Designing a Nanobody Against a Bacterial Nucleotidyl Transferase Domain

How can one small protein grip a surface that is greasy in one place and acidic in the next? The target is a polymerase nucleotidyl transferase domain-containing protein from bacteria, and the chosen site poses that problem. Aromatic and aliphatic side chains invite nonpolar packing, while nearby aspartates and glutamates call for positive charge or hydrogen bonds. The binder is a nanobody, a single antibody domain that reaches its target mainly through three loops, CDR1, CDR2 and CDR3. All structures and outcomes here are computed, not measured, and the predictions may be mistaken.

Target sequence: MDKYKIISILRDNISFIKNKYGISKIGIFGSYSKNTQTDNSDIDLIIKFEKPIGLKYFELIDFLEEKLGKNVDVITEKGLEQIRIKSVSDSIRNEITYV

Starting nanobody: QVQLVESGGGLVQTGGSLRLSCAASGRTSGVEAIGWFRQAPGKEREFVSSINLIGDRTFYANSVKGRFTISRDNAKNTVYLQMNSLKAEDTAVYYCAASLFFSLRLTNQRKYDYWGQGTQVTVSS

Predicted starting complex, target first:
């Protein structure tokens, strides 16, 4: 599993995810985006929601983990803005590859 | 940002109970989860329990399942860890932490952006 395989899987499912969960965009960051991942690395995703989805959020994570075969962590654009240290948030933003 | 203050630690005998509190203040709007971690002397910090703030979904380390219960009080902006049937191996400094990530499991301490100062729990026989 590498960056390009993750992007391919996300692209194959993007219409389904957008329609069912109401996201406007999805990207990867972290170790998989930098190609520094190990077999135990979680896949870090950034997601922009068009509107709050409530408990469907857990459904979305289950779906993503099933398709990717790896643990998934999601940060929202709002969460990224709340990161205390600006250099950390800027680093994440520079790492993002949008699908 | 987010300030986290733990309280409720202390000395307790084996089989006893304690309730820890984690009071959150500041800009909490981006926080998606609160977790508890612990660190015994000479050991790495380890996951204890977490609660996702959407739907109050909870998770527990295997070593504490059935003995510890995490809960929250939205009116007081506080998360609790009820610790029952305490054992000597539960002796540690307990930290609460806040995460900006949504996940099914927030067991990785690197996913927590804000940390409290910790509260000592000592279990004696």
């Amino acid at each position: 599993m590498d960056k390009y395989k993750i992007i391919s899987i996300l692209r194959d499912n993007i219409s389904f995810i957008k329609n069912k969960y109401g996201i406007s965009k999805i990207g990867i960051f972290g170790s998989y985006s930098k190609n520094t991942q190990t077999d135990n690395s979680d896949i870090d995703l950034i997601i922009k929601f068009e509107k709050p989805i409530g408990l469907k959020y857990f459904e979305l994570i289950d779906f993503l983990e099933e398709k990717l075969g790896k643990n998934v962590d999601v940060i929202t654009e709002k969460g990224l803005e709340q990161i205390r240290i600006k250099s950390v948030s800027d680093s994440i933003r520079n790492e993002i590859t949008y699908v | 940002q987010v300030q986290l203050v733990e309280s409720g630690g202390g000395l307790v005998q084996t089989g006893g109970s304690l309730r820890l509190s984690c009071a959150a203040s500041g800009r909490t709007s981006g926080v998606e989860a609160i977790g508890w971690f612990r660190q015994a002397p000479g050991k790495e910090r380890e996951f204890v329990s977490s609660i996702n703030l959407i739907g109050d979904r909870t998770f527990y380390a295997n070593s504490v399942k059935g003995r510890f219960t995490i809960s929250r009080d939205n009116a007081k902006n506080t998360v609790y860890l009820q610790m029952n049937s305490l054992k000597a191996e539960d002796t540690a400094v307990y930290y609460c932490a806040a995460s900006l990530f949504f996940s099914l499991r927030l067991t990785n301490q690197r996913k927590y952006d804000y940390w409290g100062q910790g509260t000592q729990v000592t279990v004696s026989s």

Residues are numbered sequentially along each chain shown, not by an antibody scheme. On the target, Phe58 and Ile61 form a greasy patch, with Asp62 and Glu65 close by in sequence. Phe29 and Ile75 offer another nonpolar area, near the acidic Asp44 and Asp73. Each mutant below is compared with the working design, meaning the best one so far, which at first is the starting nanobody.

1. What happens when a CDR2 residue and a CDR3 residue both become more polar, through the substitutions I54S and F101Y? Result: The predicted effect is negative, so the working design stays as it is. Ile54 had packed on target Gly54, and Phe101 on Phe29, Asp73 and Ile75. The model gives no reliable placement for either new side chain. Less nonpolar contact may be the cost, but the pair cannot show which substitution matters.

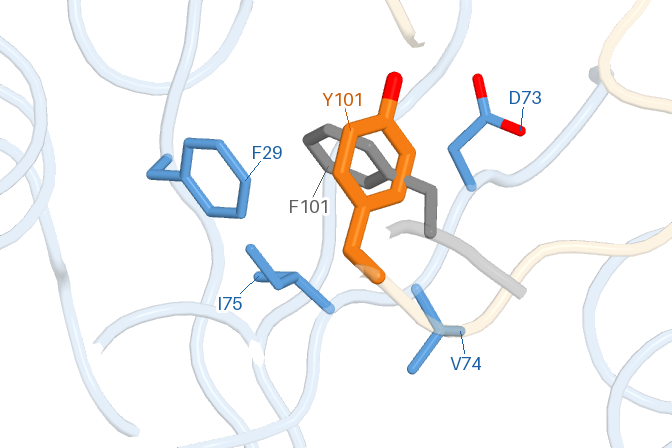
Close-up of F101Y laid onto the earlier design's pose, with the old side chain gray, the new one orange and target residues Phe29, Asp73, Val74 and Ile75 blue. The close-ups each come from a single predicted structure, whose polar contacts are dashed; the text counts only contacts that most of the models share.

2. Can CDR2 take a small polar residue while CDR3 takes a greasy one, with I54T and S103L together? Result: Computed binding goes down, and neither substitution is kept. Ile54 had touched target Gly54, while Ser103 had hydrogen-bonded to Asp73 and packed against it. Leucine's side chain cannot hydrogen-bond to an aspartate, which may contribute. The new contacts are uncertain, and the two effects remain tangled.

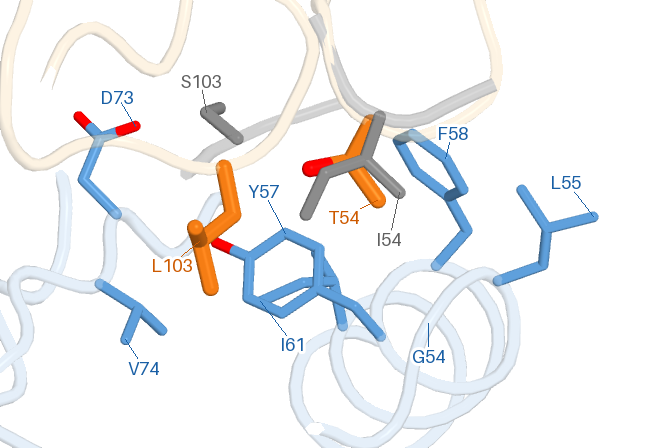
Close-up of S103L and I54T laid onto the earlier design's pose, with target residues including Gly54, Phe58 and Asp73.

3. Does CDR3 position 111 need a charge, or will a neutral polar side chain do, as in K111Q? Result: The modelled interaction gets much weaker, and Lys111 stays. This lysine had formed salt bridges with both Asp44 and Asp73 on the target. Glutamine is polar but uncharged, so losing that attraction is a likely reason, although its own position is not modelled with confidence.

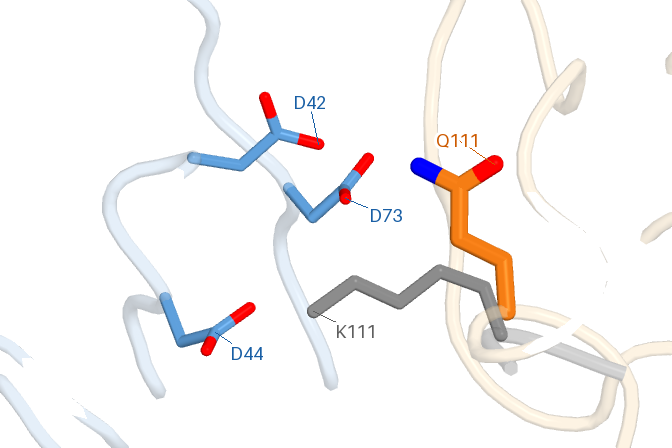
Close-up of K111Q laid onto the earlier design's pose, with target residues Asp42, Asp44 and Asp73.

4. Would an aromatic ring serve better than leucine in the middle of CDR3, through L104Y? Result: This substitution is expected to hurt badly, and it is dropped. Leu104 had packed on target Phe58 and Ile61. Where the tyrosine would settle is unclear, but its bulky, rigid ring may fit poorly in the space leucine used.

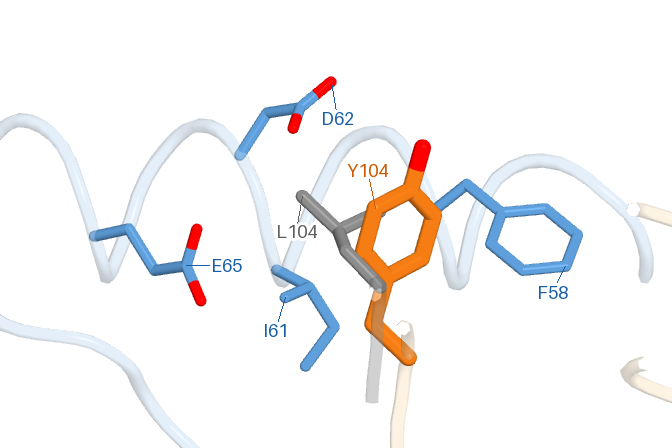
Close-up of L104Y laid onto the earlier design's pose, with target residues Phe58, Ile61, Asp62 and Glu65.

5. What if one CDR3 aromatic gains a hydroxyl and another loses one, with F101Y and Y114F? Result: Computed binding goes up, and both substitutions enter the working design. Tyr101 still packs on target Phe29 and Ile75, though no longer on Asp73. Phe114 still packs on Arg84 but gives up hydrogen bonds to the backbone of Gln82 and Arg84. Ser103 also loses its packing on Asp73. These contacts show more losses than gains, so they do not explain the improvement, and neither substitution can claim it alone.

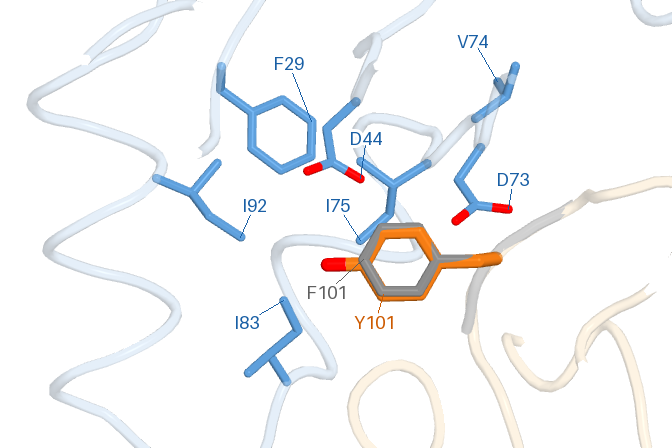
Close-up of F101Y, with target residues including Phe29, Asp73 and Ile75.

6. Can two neighboring CDR3 residues both become tyrosine, through R105Y and L106Y? Result: The predicted effect is strongly negative, and the working design is unchanged. Arg105 had made a salt bridge with target Glu65 and a hydrogen bond to Asn71, whereas Leu106 had no steady contact. Tyrosine lacks arginine's positive charge, a plausible cause of the loss. Still, the substitutions came together, and neither new side chain is placed reliably.

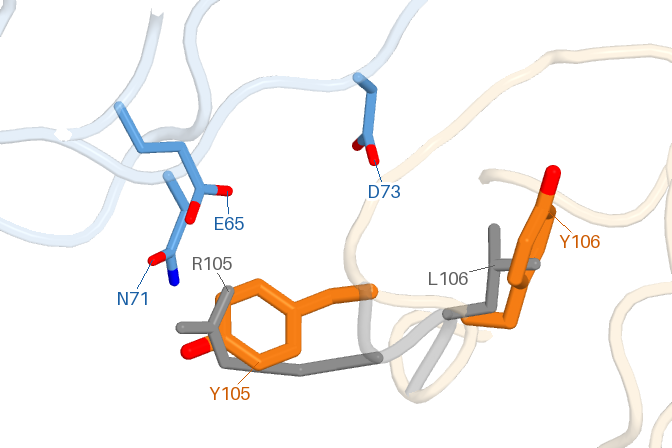
Close-up of R105Y and L106Y laid onto the earlier design's pose, with target residues Glu65, Asn71 and Asp73.

7. If position 104 receives a ring without a hydroxyl, as in L104F, how does it fare? Result: Computed binding goes down sharply, so Leu104 is retained. In this working design the leucine packs on target Phe58, Ile61 and Asp62. The phenylalanine has no dependable modelled position. As with tyrosine at this position, an awkward fit for a rigid ring is a reasonable inference.

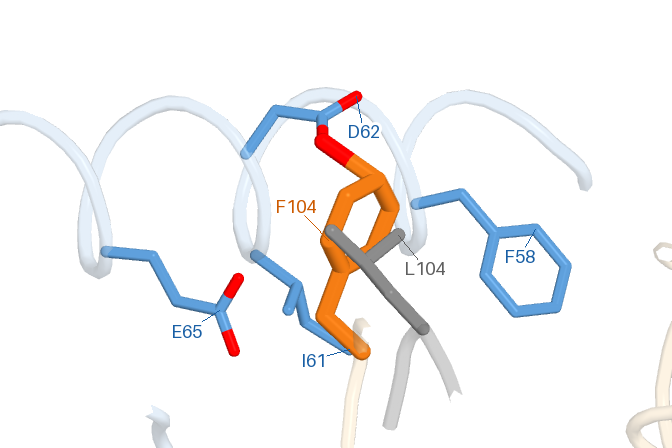
Close-up of L104F, with target residues Phe58, Ile61, Asp62 and Glu65.

8. What does a negative charge do at CDR3 position 101, through Y101D? Result: It is expected to hurt greatly, and Tyr101 remains. The tyrosine packs on target Phe29 and Ile75. Aspartate is smaller and charged, so it is probably a poor partner for those nonpolar side chains, though its actual contacts are uncertain.

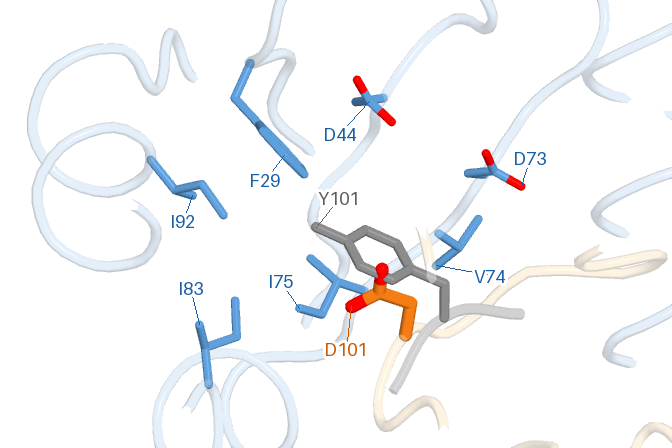
Close-up of Y101D laid onto the earlier design's pose, with target residues including Phe29, Asp73 and Ile75.

9. Can the CDR2 glycine at position 55 be given a large side chain, as in G55H? Result: The modelled interaction becomes far weaker, and the glycine is kept. Gly55 makes only slight contact with target Leu55, so little direct contact was at stake. A bulky side chain may crowd this spot, but the histidine's position is too uncertain to confirm that.

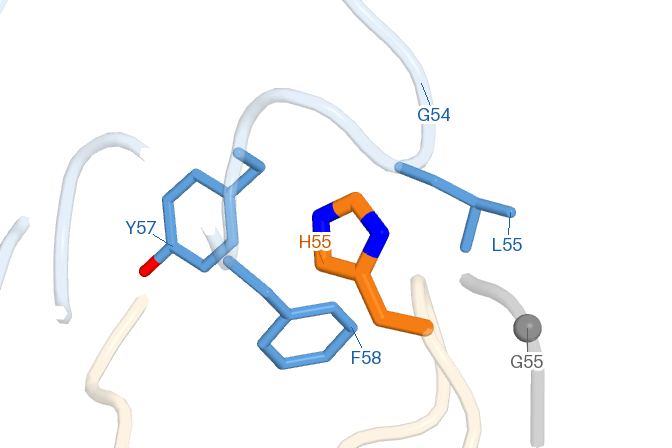
Close-up of G55H, with target residues Gly54, Leu55, Tyr57 and Phe58.

10. Does it matter if a CDR3 aspartate near the end of the loop becomes a small neutral residue, through D113S? Result: The predicted effect is positive, and Ser113 joins the working design. Neither the old aspartate nor the new serine has a steady contact with the target. Elsewhere, Ser103 regains packing on Asp73 while Lys111 loses its packing there. That exchange does not clearly explain the gain.

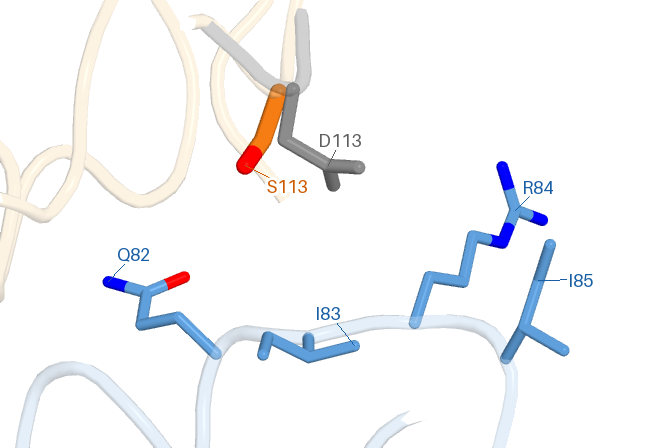
Close-up of D113S, with target residues Gln82, Ile83, Arg84 and Ile85.

11. Would a smaller, acidic side chain suit position 55, as in G55D? Result: Computed binding falls steeply, and Gly55 stays. The glycine only grazes target Leu55, and the aspartate is not confidently placed. Because histidine also did badly here, the likeliest common factor is the presence of a side chain where glycine has none.

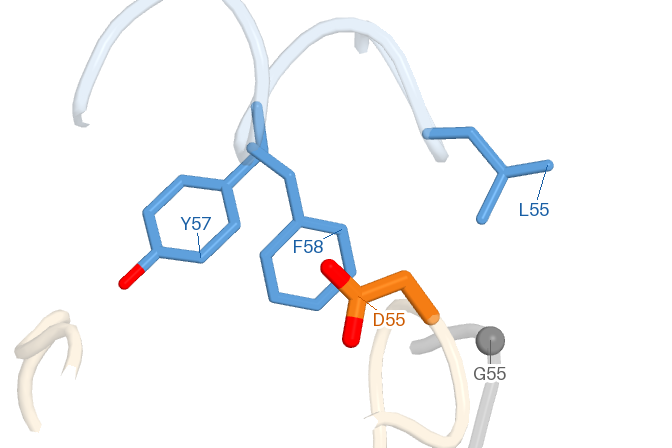
Close-up of G55D laid onto the earlier design's pose, with target residues Leu55, Tyr57 and Phe58.

12. Can CDR2 position 52 trade a polar side chain for a greasy one, through N52L? Result: The substitution is expected to hurt, and Asn52 is kept. Both residues pack on target Phe58, and Lys111 even gains packing on Asp73 in the mutant. The listed contacts therefore leave the loss unexplained.

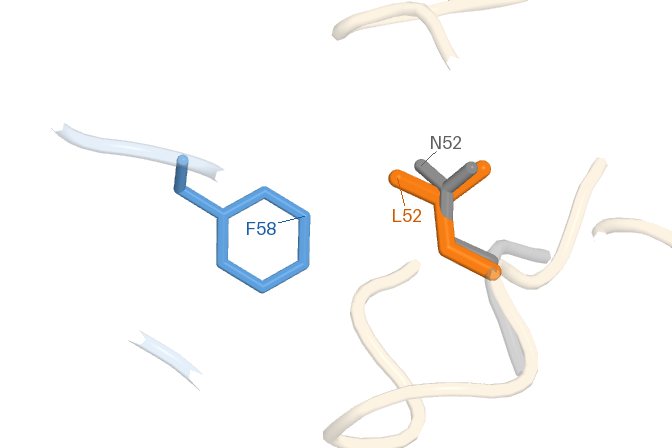
Close-up of N52L, with target residue Phe58.

13. What if Ser103 in CDR3 becomes acidic, through S103D? Result: The predicted effect is heavily negative, and the serine remains. Ser103 hydrogen-bonds to target Asp73 and packs on it. Placing a second negative charge close to that aspartate would probably cause repulsion, although the new side chain's position is not settled.

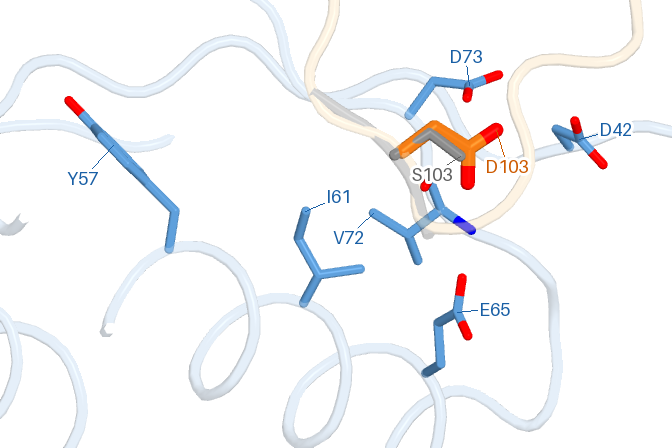
Close-up of S103D, with target residues including Asp42, Glu65 and Asp73.

14. How does CDR3 respond when one leucine becomes aromatic and another becomes positively charged, with L100F and L104K? Result: The modelled interaction gets stronger, and both substitutions are carried forward. Phe100 keeps target Gly79 and Gln82 but loses Ile75 and Ile83. Lys104 still packs on Ile61, gives up Phe58, and gains salt bridges with Asp62 and Glu65. Lys111 regains packing on Asp73 as Tyr101 loses it. The new charge pairing may well help, but the substitutions were not separated.

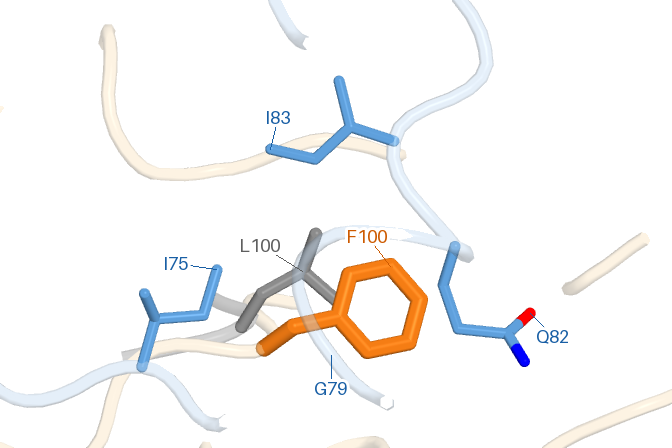
Close-up of L100F, with target residues Ile75, Gly79, Gln82 and Ile83.

15. Can position 101 do without its ring, if Y101L is combined with E32Q in CDR1? Result: Computed binding drops by a large margin, and the working design stands. Leu101 packs on target Asp73 and Ile75 but misses Phe29, while position 32 has no steady contact before or after. Phe102 leaves Phe58 and Ile61 for Val74 and Thr76, Ser103 stops packing on Asp73, and Lys111 gains a salt bridge with Asp42. Losing the aromatic ring may unsettle this area, but the pair leaves the cause open.

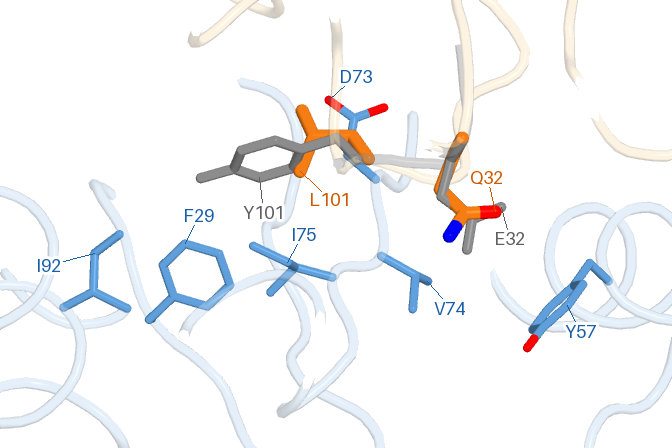
Close-up of Y101L and E32Q, with target residues including Phe29, Asp73 and Ile75.

16. What follows from returning a hydroxyl to CDR3 position 114, through F114Y? Result: The predicted effect is positive, and Tyr114 enters the working design. Phe114 had only light contact with target Gln82 and Arg84, whereas Tyr114 packs on Arg84. Tyrosine's added polarity may suit this charged neighbor better.

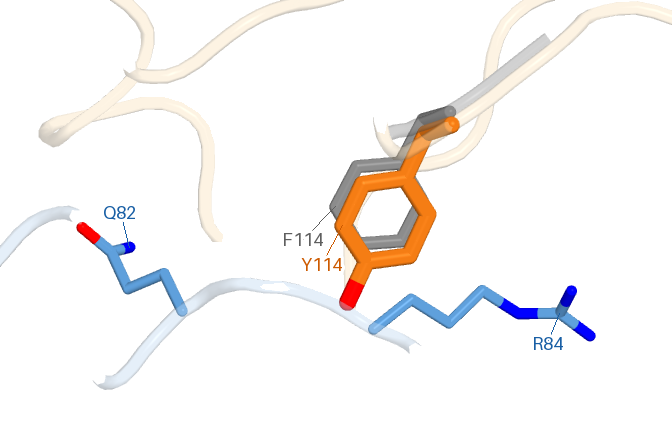
Close-up of F114Y, with target residues Gln82 and Arg84.

17. Can a small residue and an acidic one replace two CDR3 aromatics, with F100T and Y114D? Result: Computed binding goes down, and neither is adopted. Thr100 keeps target Gly79 but loses Gln82. Asp114 exchanges packing on Arg84 for a salt bridge with it, and Phe102 loses Phe58 and Ile61. The new salt bridge apparently does not make up for the lost packing, though the blame cannot be divided.

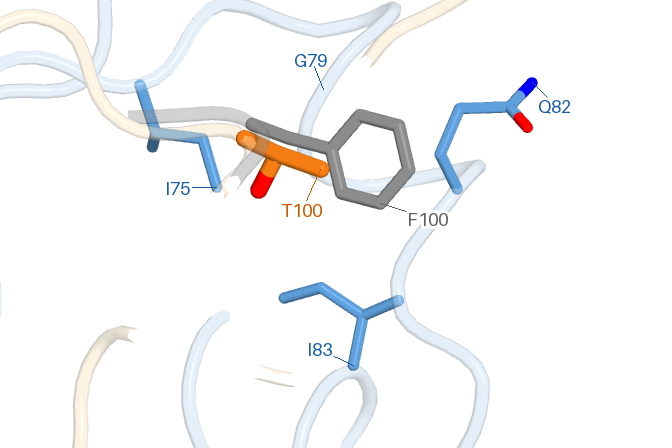
Close-up of F100T, with target residues Ile75, Gly79, Gln82 and Ile83.

18. Does CDR3 position 102 need an aromatic ring, or will a branched aliphatic side chain serve, as in F102I? Result: The predicted effect is close to neutral, so Phe102 stays in the working design. Both residues pack on target Tyr57, Phe58 and Ile61, and both keep a backbone-to-backbone hydrogen bond with Val74. Ile54 also gains packing on Tyr57. Either nonpolar side chain seems able to fill this role.

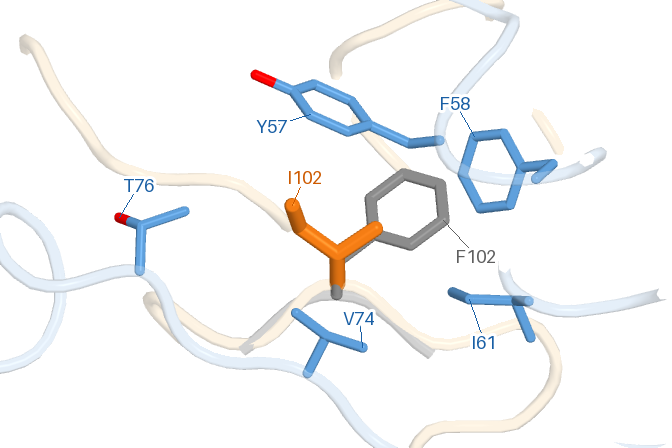
Close-up of F102I, with target residues Tyr57, Phe58, Ile61, Val74 and Thr76.

19. What happens when Ser103 gains a methyl group and Tyr114 becomes a different ring, with S103T and Y114H? Result: The modelled interaction weakens severely, and the working design is kept. Thr103 preserves both the hydrogen bond and the packing on target Asp73. His114, however, only skims Gln82 and Arg84, Phe102 trades Phe58 and Ile61 for Thr76, and Lys111 loses packing on Asp73. Reduced packing is a plausible reason, but the pair does not reveal which substitution causes it.

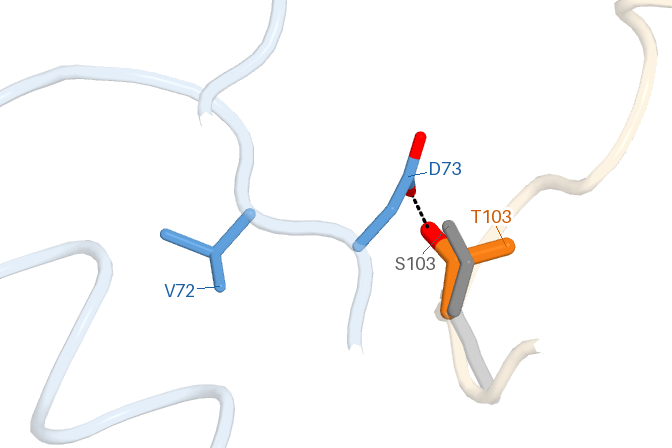
Close-up of S103T, with target residues Val72 and Asp73.

The best design overall is the working design reached with F114Y. It differs from the starting nanobody by L100F, F101Y, L104K and D113S, and its computed binding is far stronger.

Final nanobody: QVQLVESGGGLVQTGGSLRLSCAASGRTSGVEAIGWFRQAPGKEREFVSSINLIGDRTFYANSVKGRFTISRDNAKNTVYLQMNSLKAEDTAVYYCAASFYFSKRLTNQRKYSYWGQGTQVTVSS

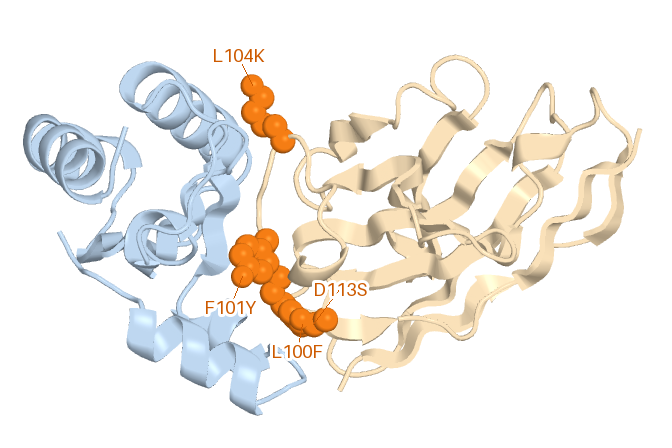
The whole final complex, with the target pale blue, the binder pale orange and the side chains that differ from the start shown as orange spheres.

What does this target want from a binder? The predictions favor a CDR3 that matches charge to the acidic residues and nonpolar bulk to the greasy ones. Position 111 should keep its lysine, facing Asp44 and Asp73; neutral glutamine is much worse. Arginine at 105 pairs with Glu65, though its only replacement came alongside another substitution. Lysine at 104 reaches Asp62 and Glu65 and belongs to an improved pair, while tyrosine and phenylalanine there are both strongly disfavored.

Position 103 favors serine beside Asp73. Aspartate is a poor choice, and the leucine and threonine results are clouded by their partners. Position 101 favors an aromatic side chain against Phe29 and Ile75; aspartate is clearly unsuitable, and leucine did badly in a pair. Position 102 accepts phenylalanine or isoleucine about equally. Phenylalanine at 100 looks useful, but it was never judged alone. Tyrosine at 114 is favored over phenylalanine in the later design, and the aspartate and histidine versions both appeared in losing pairs.

In CDR2, Gly55 should stay bare and Asn52 is preferred to leucine. Ile54 is best left nonpolar, with some doubt, since its polar replacements were always paired. Serine at 113 beats aspartate for reasons the contacts do not show. Above all, the predictions advise against adding negative charge near Asp73 or rigid rings at position 104.